The target is a YciI family protein from Bacteroidota: MNEFVLIFRSNGDPHANPSSEQIQERMKWMNTVTAQNKLADSGKRLFGSHATLVESGKKVTAVDDLTTHSYVNGYIVVKTATIEEAIELAKTNPILEMGGSIEVRAVIPPVR

The starting binder is a nanobody of 120 residues: QVQLQESGGGLVQPGGSLRLSCAASGSLSEDSAMGWYRQAPGKQREQVATIFSDGSAIYADSVKGRFTISRDNAKNTVYLQMNSLKPEDTAVYYCNAIQATRGSLFKISWGQGTQVTVSS

Modelled complex:
């Protein structure tokens, strides 16, 4: 089994509350991942606003543009045999029906 | 922090019944899901049943029609009524809860498990 980070991005108003139905669909998706023994880390919820970029030369800039960009609002880690399997899990996440996106990245194993 | 405490396990003959309870203490969000998993020796933990805050429930095919999950939101307690028990139902039964929290996208909490043994 290998680990893959799923990075969730949303569009629209980061202050809008999800509906009860949206919360339940997300919960049912999470239950499916857990039931299949594919959850490695339940991750963190991140604020979509006030993100900061620190660049080369130690330059610090605000990253948020709530009117024109998507924003990262969380991540989880799944465990699957292949990245293709992780992608198939991601395709079933309800954020995609809301115009969001999921970036899937393989985790480099910590210590050999 | 949510702590889960299972009770109601034990030894029962085939065809018998047991009722498992799991009480949650601490902060459990009202949109949480609660459920039961089981693990038999040498097998992976498998879902038995999950009940969501909208009242819908999911069951493993092997227990449909025999097991019923229910929830008392006022007590933050989930129940598993197990009827027509078979030797194949012998396992450690774990309660779990899935909730959204401020610090995590979702938090999964597990109980310590209660043994159910079905044998003559």
């Amino acid at each position: 089994m290998n680990e893959f980070v799923l990075i969730f991005r949303s569009n629209g108003d980061p202050h809008a509350n999800p509906s009860s139905e949206q919360i339940q669909e997300r919960m049912k998706w999470m239950n499916t991942v857990t039931a299949q023994n594919k959850l490695a880390d339940s991750g963190k919820r991140l604020f979509g606003s006030h993100a900061t970029l620190v660049e080369s030369g130690k330059k610090v800039t605000a990253v948020d543009d709530l009117t024109t960009h998507s924003y990262v609002n969380g991540y989880i880690v799944v465990k699957t045999a292949t990245i293709e399997e992780a992608i198939e899990l991601a395709k079933t996440n309800p954020i995609l029906e809301m115009g969001g996106s999921i970036e899937v990245r393989a985790v480099i194993p910590p210590v050999r | 922090q949510v702590q889960l405490q299972e009770s109601g396990g034990g030894l029962v003959q085939p065809g018998g019944s047991l009722r498992l309870s799991c009480a949650a203490s601490g902060s459990l969000s009202e949109d949480s899901a609660m459920g039961w998993y089981r693990q038999a020796p040498g097998k992976q933990r498998e879902q038995v049943a999950t009940i969501f805050s909208d009242g819908s429930a999911i069951y493993a095919d092997s227990v449909k029609g025999r097991f019923t999950i229910s929830r008392d939101n006022a007590k933050n307690t989930v129940y598993l009524q197990m009827n027509s028990l078979k030797p194949e139902d012998t396992a450690v039964y774990y309660c779990n809860a899935i909730q959204a929290t401020r610090g995590s996208l979702f938090k999964i909490s597990w109980g310590q498990g209660t043994q159910v043994t079905v044998s003559s």

The site centres on a helical stretch of the target from Ser20 to Ala35, where hydrophobic Ile23, Met27 and Met30 alternate with polar Gln24, Lys28 and Asn31. Loop residues from Leu39 to Arg45 and the strand residue Ile76 complete it. The nanobody meets this surface with all three CDRs and part of its framework. Numbering is sequential along each chain and follows no antibody scheme. All structures and binding effects here are computed predictions, and experiments might show something different.

The first design makes the substitution Ser53→Gly in CDR2, and predicted affinity is higher. The serine hydrogen-bonds to target Gln24 through both side chain and backbone, while glycine keeps only the backbone bond. Elsewhere, the binder's Arg45 gains a backbone hydrogen bond to target Asn37. Removing the side chain may let the nanobody settle more comfortably, and this becomes the running best.

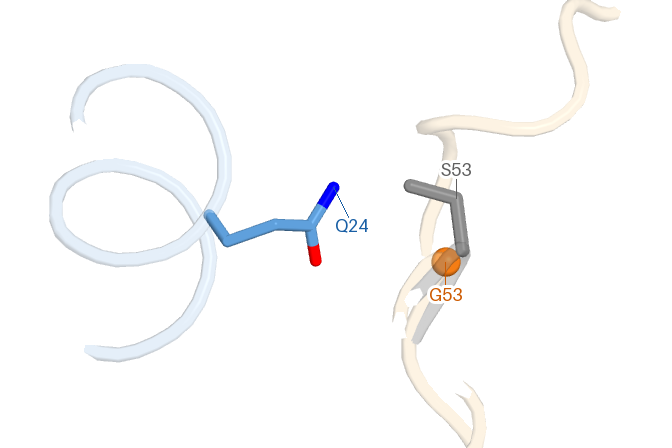
Ser53→Gly beside target Gln24, with the old side chain in gray, the new residue in orange and the target in blue. Here and below, any dashes link polar atoms that lie close in one sampled model; the discussion ignores those that don't recur across predictions.

Adding Ala100→Leu, Leu105→Asn and Lys107→Val in CDR3 makes the modelled interaction stronger. Alanine only grazed target Met27, whereas Leu100 reaches Ile23. Position 105 trades packing against target Phe8, Arg45, Gly74 and Tyr75 for contact with Lys44 and a hydrogen bond to the Arg45 backbone, a natural partner for an amide. Lys107 hardly touched the target, and valine makes no lasting contact. The credit cannot be divided, and all three are carried forward.

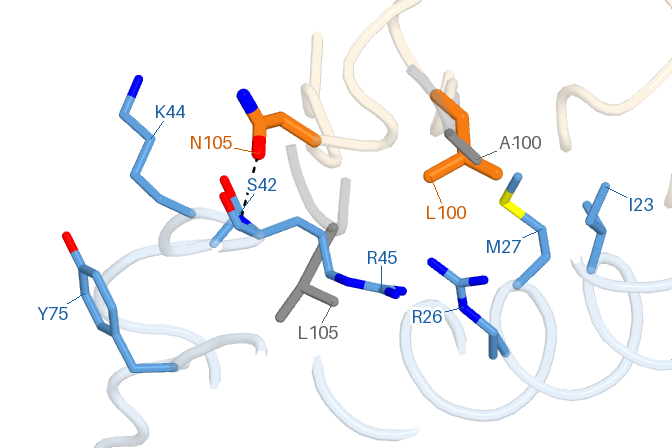
Leu105→Asn and Ala100→Leu, with target residues including Ile23, Met27, Lys44 and Arg45.

With Ser32→Leu, Phe52→Pro and Leu100→Val, the nanobody is predicted to bind far more weakly. It has no reliable placement, so there are no new contacts to read. In the running best, Phe52 of CDR2 lies across target Met27, Lys28 and Asn31. Proline could hardly cover that surface, although the other substitutions may share the blame.

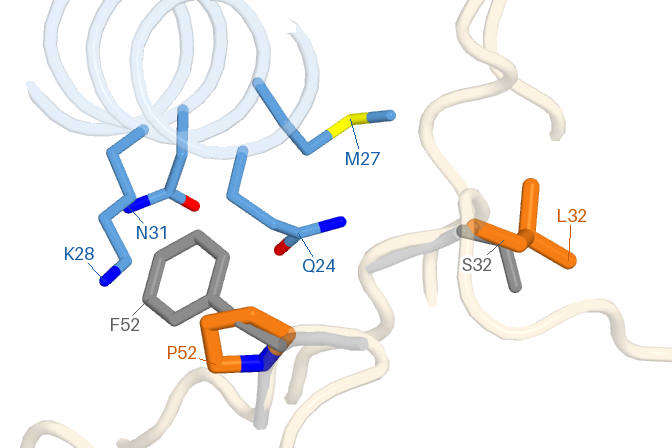
Phe52→Pro and Ser32→Leu laid onto the earlier pose, near target Gln24, Met27, Lys28 and Asn31.

The next design combines Ser56→Ala, Ser104→Lys, Phe106→Tyr and Ile108→Asn and is a much poorer predicted binder. The pose shifts. Phe106 had rested on target Arg26, Met27 and Met30, and Ile108 on Leu39; now the tyrosine lies on Met27, Lys28 and Asn31, and the asparagine hydrogen-bonds to Ser20 and Gln24. Ala56 loses the bond to target Lys28, Lys104 finds no partner, and Phe52 leaves Met27. Making the hydrophobic side of CDR3 more polar plausibly unseats it.

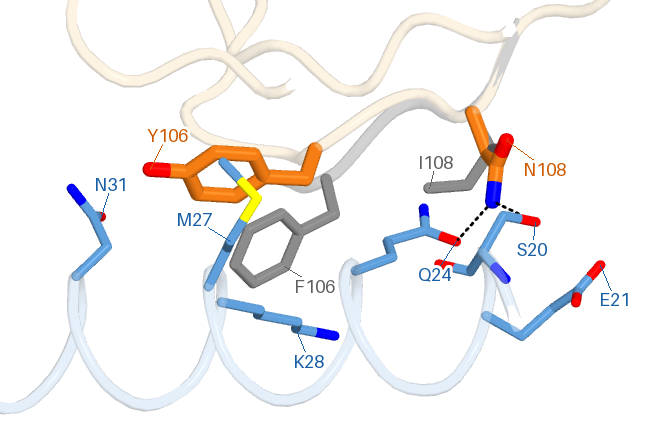
Phe106→Tyr and Ile108→Asn, with the old binder laid onto the new pose near target Ser20, Gln24, Met27, Lys28 and Asn31.

Ser32→Phe alone, in CDR1, is expected to reduce affinity sharply. The serine only brushes target Met27, yet with phenylalanine no convincing complex forms. Lost contacts do not explain this; perhaps there is no room for a ring.

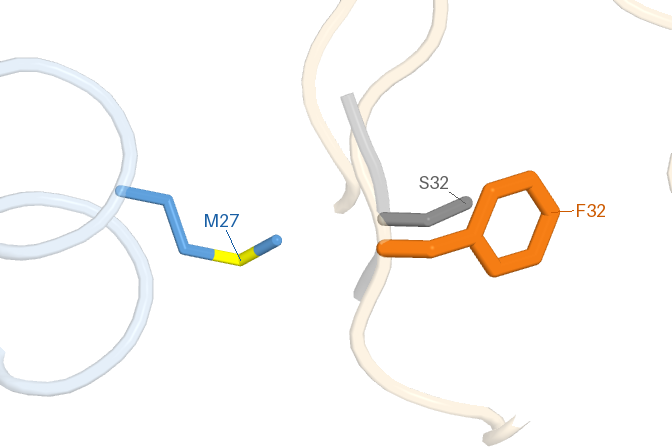
Ser32→Phe beside target Met27.

With Phe52→Gln, predicted affinity is much lower, and the binding mode becomes uncertain. This design isolates position 52. A flexible, polar amide is probably a poor substitute for a flat ring against target Met27 and the aliphatic stem of Lys28.

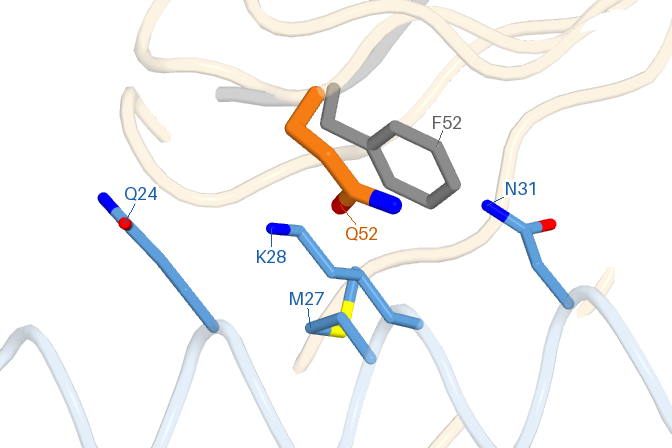
Phe52→Gln with target Gln24, Met27, Lys28 and Asn31.

Phe52→Ser, Ser104→Gln, Phe106→Val and Ile108→Ser together make the modelled interaction far weaker. No dependable pose emerges. The side chains that covered target Met27, Met30 and Leu39 all shrink at once, so lost hydrophobic packing is the likely cause.

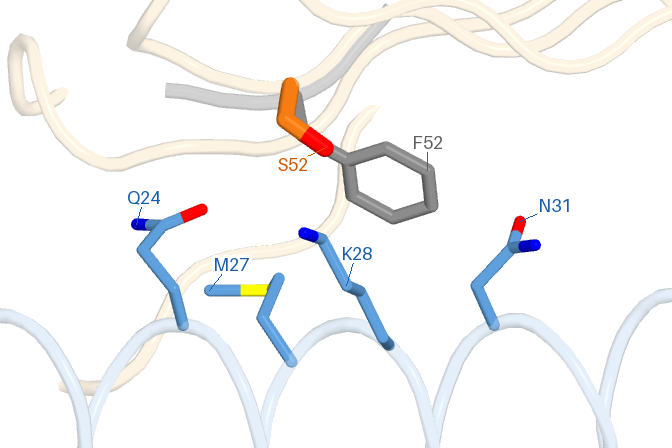
Phe52→Ser laid onto the earlier pose, facing target Gln24, Met27, Lys28 and Asn31.

A design carrying Ser32→Thr, Phe52→Tyr, Ser56→Gly and Ile98→Leu is predicted to bind much more weakly. Thr32 stays marginal, and Leu98 covers target Met27, Met30 and Asn31 as isoleucine did. Tyr52 gains a hydrogen bond to target Asn31 but leaves Met27, and Gly56 lets go of Lys28. The bonds from binder Asp31 to target Gln24 and from binder Gln47 to target Asn31 also disappear. The new bond apparently cannot repay these losses.

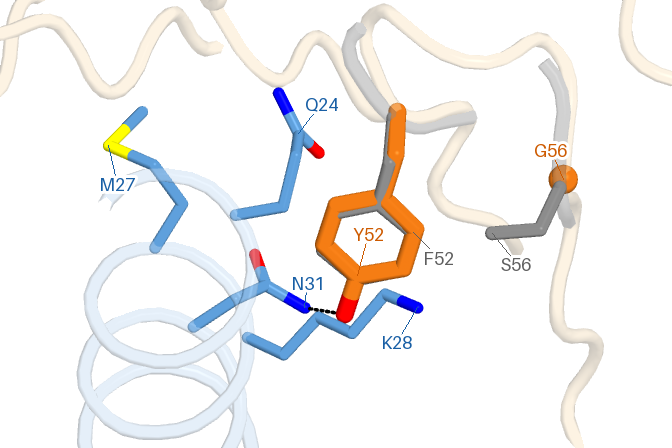
Phe52→Tyr and Ser56→Gly near target Gln24, Met27, Lys28 and Asn31.

Phe52→Leu gives a far poorer predicted binder. Leucine holds on to target Lys28 but not Met27 or Asn31. Other binder residues suffer too: Ala33 loses target Met27, Gln47 its bond to Asn31, and Asp54 its packing on Gln24. Hydrophobicity alone seems insufficient here.

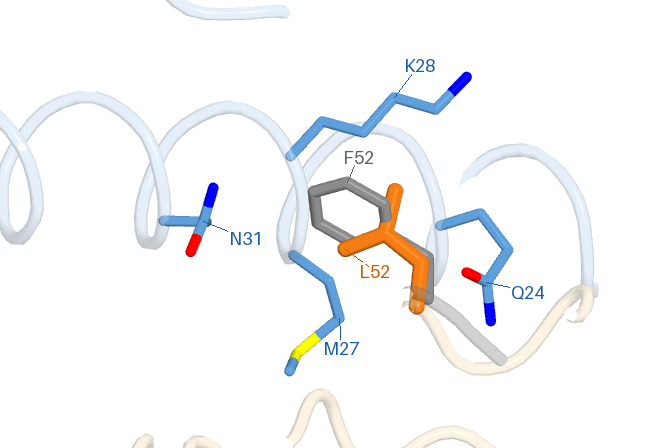
Phe52→Leu opposite target Gln24, Met27, Lys28 and Asn31.

When Gly53→Leu, Ser56→Ala, Leu100→Arg and Asn105→Trp are combined, predicted affinity is far lower. In a shifted pose, Trp105 makes extensive contact with target Phe8, Gly43 to Arg45, and Asn73 to Ile76. However, binder positions 31 and 53 lose their backbone bonds to target Gln24, Ala56 cannot bond to Lys28, and Arg100 brings a positive charge close to target Arg26 and Arg45. One well-packed side chain does not appear to offset a disturbed grip on the helix.

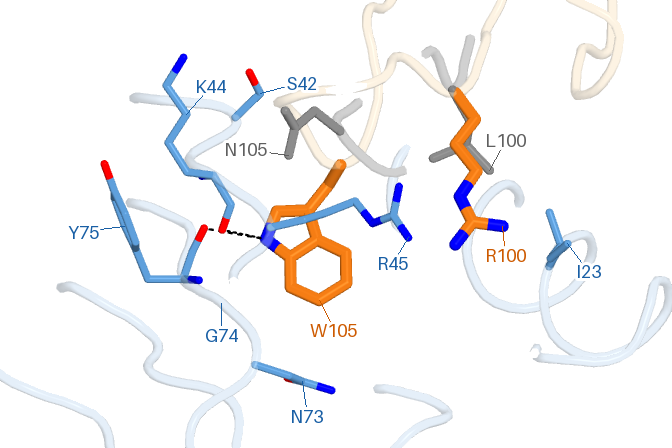
Asn105→Trp and Leu100→Arg, with target residues including Ile23, Lys44, Arg45 and Tyr75.

Phe52→Trp is expected to reduce affinity greatly. Like leucine, tryptophan retains only target Lys28, and binder Asp31, Ala33 and Tyr37 lose contacts along the helix. Since a larger ring fails as a smaller aliphatic group does, this position probably selects for shape.

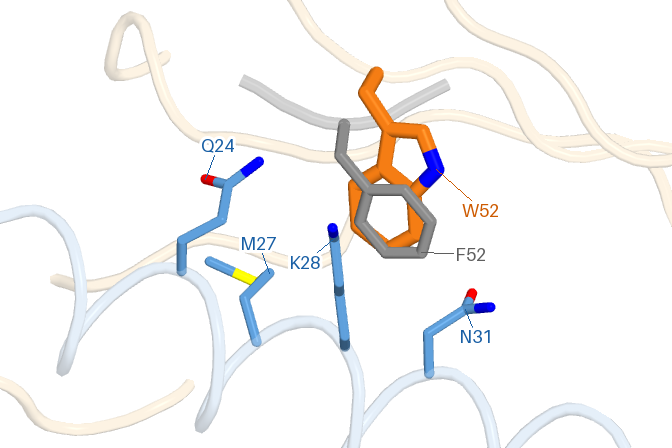
Phe52→Trp alongside target Gln24, Met27, Lys28 and Asn31.

Leu100→Ile leaves predicted affinity about the same. Isoleucine keeps target Ile23 and adds Met27, but the extra contact brings no clear benefit, and the running best retains leucine.

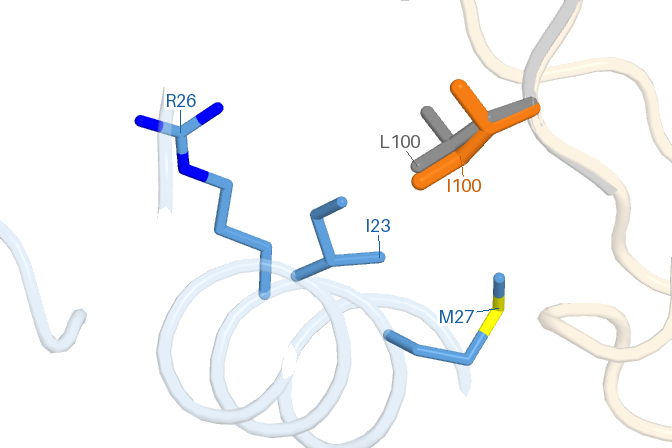
Leu100→Ile near target Ile23, Arg26 and Met27.

With Ser56→Arg, Ile98→Thr, Gly103→Pro and Ser104→Lys, the modelled interaction gets much weaker. The nanobody cannot be placed with confidence, so only the old contacts offer clues. Arg56 would face target Lys28, and Lys104 would lie near target Arg26 and Arg45, both inviting repulsion. Threonine would offer less hydrophobic surface to the target's methionines, and proline could distort CDR3.

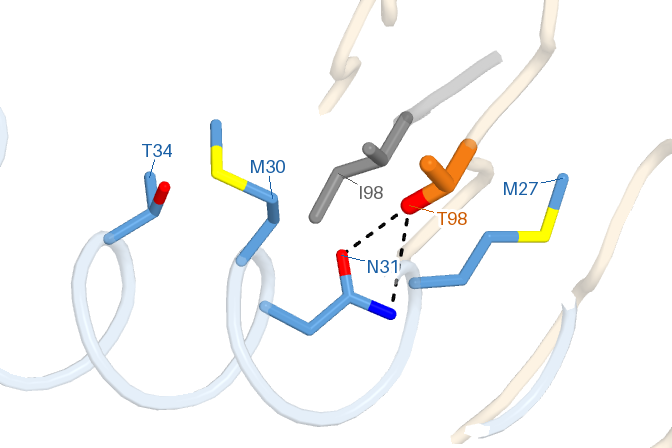
Ile98→Thr with target Met27, Met30, Asn31 and Thr34.

A design with Asp31→Glu, Ser56→Asp, Ser104→Gly and Phe106→Trp is predicted to bind more tightly. The longer Glu31 keeps target Ile23 and Gln24 and reaches Ser20 with a hydrogen bond. Asp56 turns a hydrogen bond with target Lys28 into a salt bridge, joining binder Asp54. Trp106 still covers target Arg26, Met27 and Met30 and extends to Ile76, while Gly104 remains peripheral. The backbone bond from position 106 to target Ser42 goes, as does the packing of Asn105 on target Lys44. Better charge pairing and broader packing plausibly outweigh that, though neither is tested alone, and all four substitutions enter the running best.

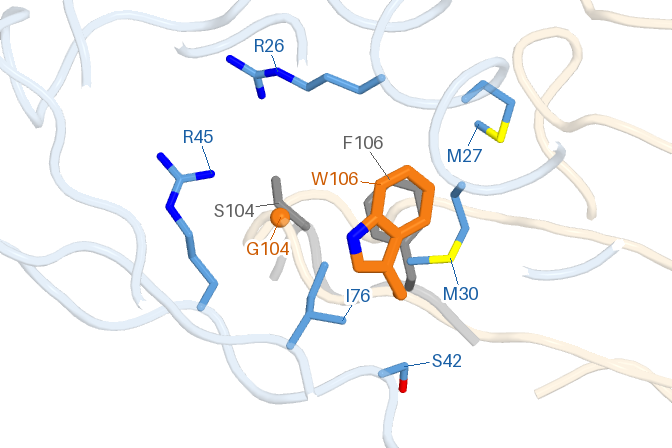
Phe106→Trp and Ser104→Gly with target Arg26, Met27, Met30, Ser42, Arg45 and Ile76.

After Ser32→Ala, Ala33→Ser and Gln99→Asp, predicted affinity is essentially unchanged. All three new residues merely skim target Met27, against which Ala33 had packed. Binder Glu31 gains contact with target Ser20 and Gln24, Ile98 exchanges target Met27 for Thr34, and Ile108 loses target Leu39. The changes seem to cancel, and none is kept.

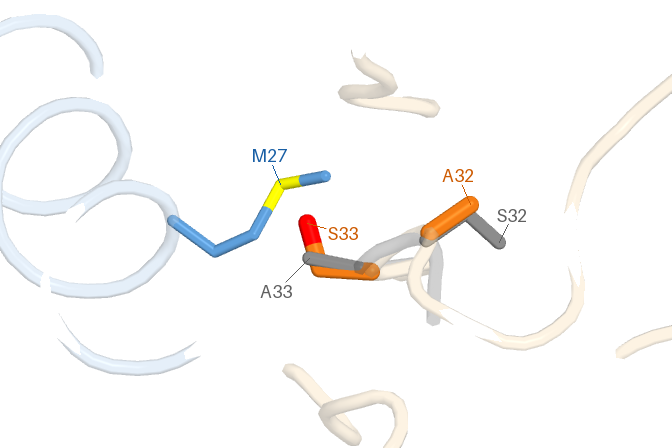
Ala33→Ser and Ser32→Ala beside target Met27.

Ala33→Ser on its own gives a comparable predicted binder. Here serine rests on target Met27 as alanine does, although binder Glu31 loses its bond to target Ser20. Either small residue appears to fit, and alanine stays.

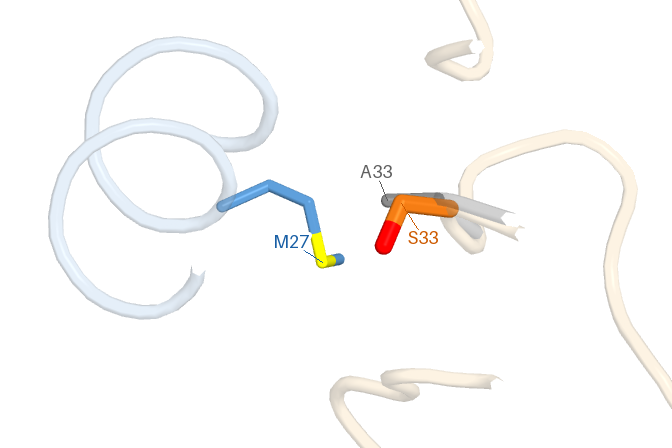
Ala33→Ser next to target Met27.

Combining Ala33→Phe, Phe52→Met, Gly103→Ser and Gly104→Ile is expected to reduce affinity severely, and it yields no trustworthy pose. The design removes the Phe52 ring, adds bulk beside target Met27 and replaces flexible glycines near target Arg45. The earlier single substitutions make position 52 a suspect, without clearing the others.

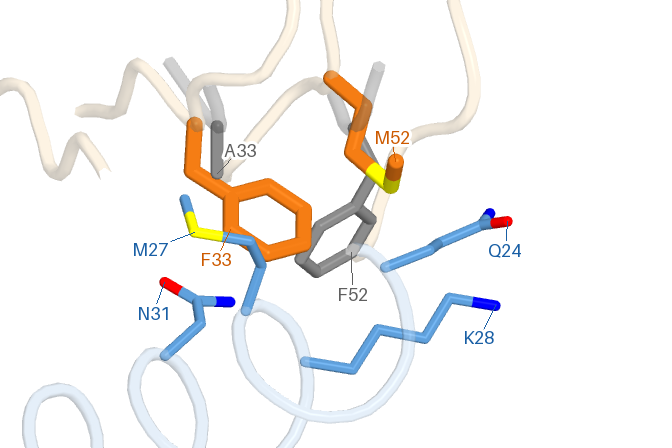
Phe52→Met and Ala33→Phe near target Gln24, Met27, Lys28 and Asn31.

With Leu100→Met, the modelled interaction is about as strong as before. In the running best, Leu100 now only grazes target Ile23, Arg26 and Met27, whereas methionine settles against Arg26 and Met27. As with isoleucine, closer contact makes no evident difference, so leucine remains.

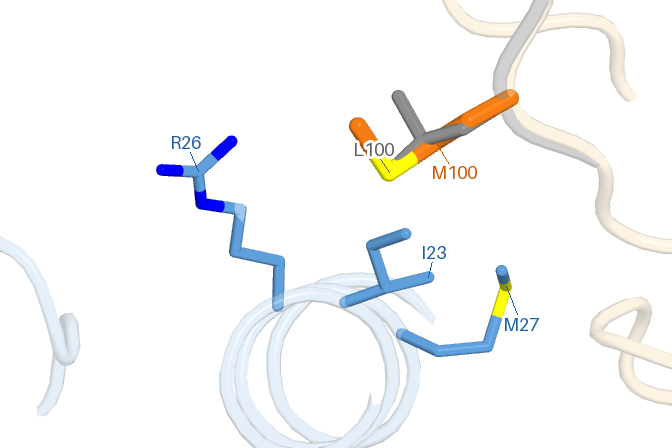
Leu100→Met with target Ile23, Arg26 and Met27.

The best design overall carries Asp31→Glu, Ser53→Gly, Ser56→Asp, Ala100→Leu, Ser104→Gly, Leu105→Asn, Phe106→Trp and Lys107→Val. Its interface is modelled with confidence, and it is predicted to bind far more tightly than the starting nanobody.

Its sequence is: QVQLQESGGGLVQPGGSLRLSCAASGSLSEESAMGWYRQAPGKQREQVATIFGDGDAIYADSVKGRFTISRDNAKNTVYLQMNSLKPEDTAVYYCNAIQLTRGGNWVISWGQGTQVTVSS

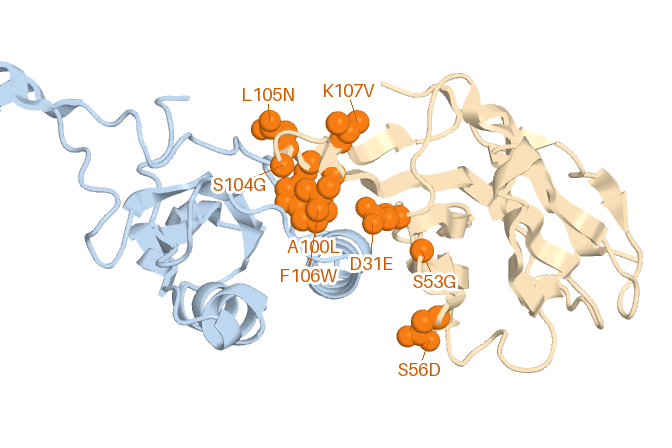
The final complex, with the target in pale blue, the binder in pale orange and the side chains that differ from the start as orange spheres.

The predictions favor a binder that covers the target's Met27 and Met30 with well-fitted hydrophobic side chains. The clearest preference is phenylalanine at binder position 52, where glutamine, leucine and tryptophan each carry a heavy cost. Ile98, Trp106 and Ile108 continue that surface toward target Ile76 and Leu39, though their support comes only from combined substitutions.

Around this core, the favored residues match the target's polar groups. Binder Asp54 and Asp56 pair with target Lys28, Glu31 reaches target Ser20, Gly53 offers its backbone to target Gln24, and Asn105 bonds to the backbone of target Arg45. The unchanged Gln47 and Thr50 hold target Asn31, while Tyr37 and Trp110 meet target Ala35 and Thr34. Binder position 100 accepts leucine, isoleucine or methionine, and positions 32 and 33 accept alanine or serine.

The predictions argue against replacing Phe52 or putting a bulky ring at position 32. More tentatively, since these changes never came alone, they also disfavor polar residues at binder positions 98 and 108, and positive charge at 56, 100 or 104, close to the target's Arg26, Lys28 and Arg45.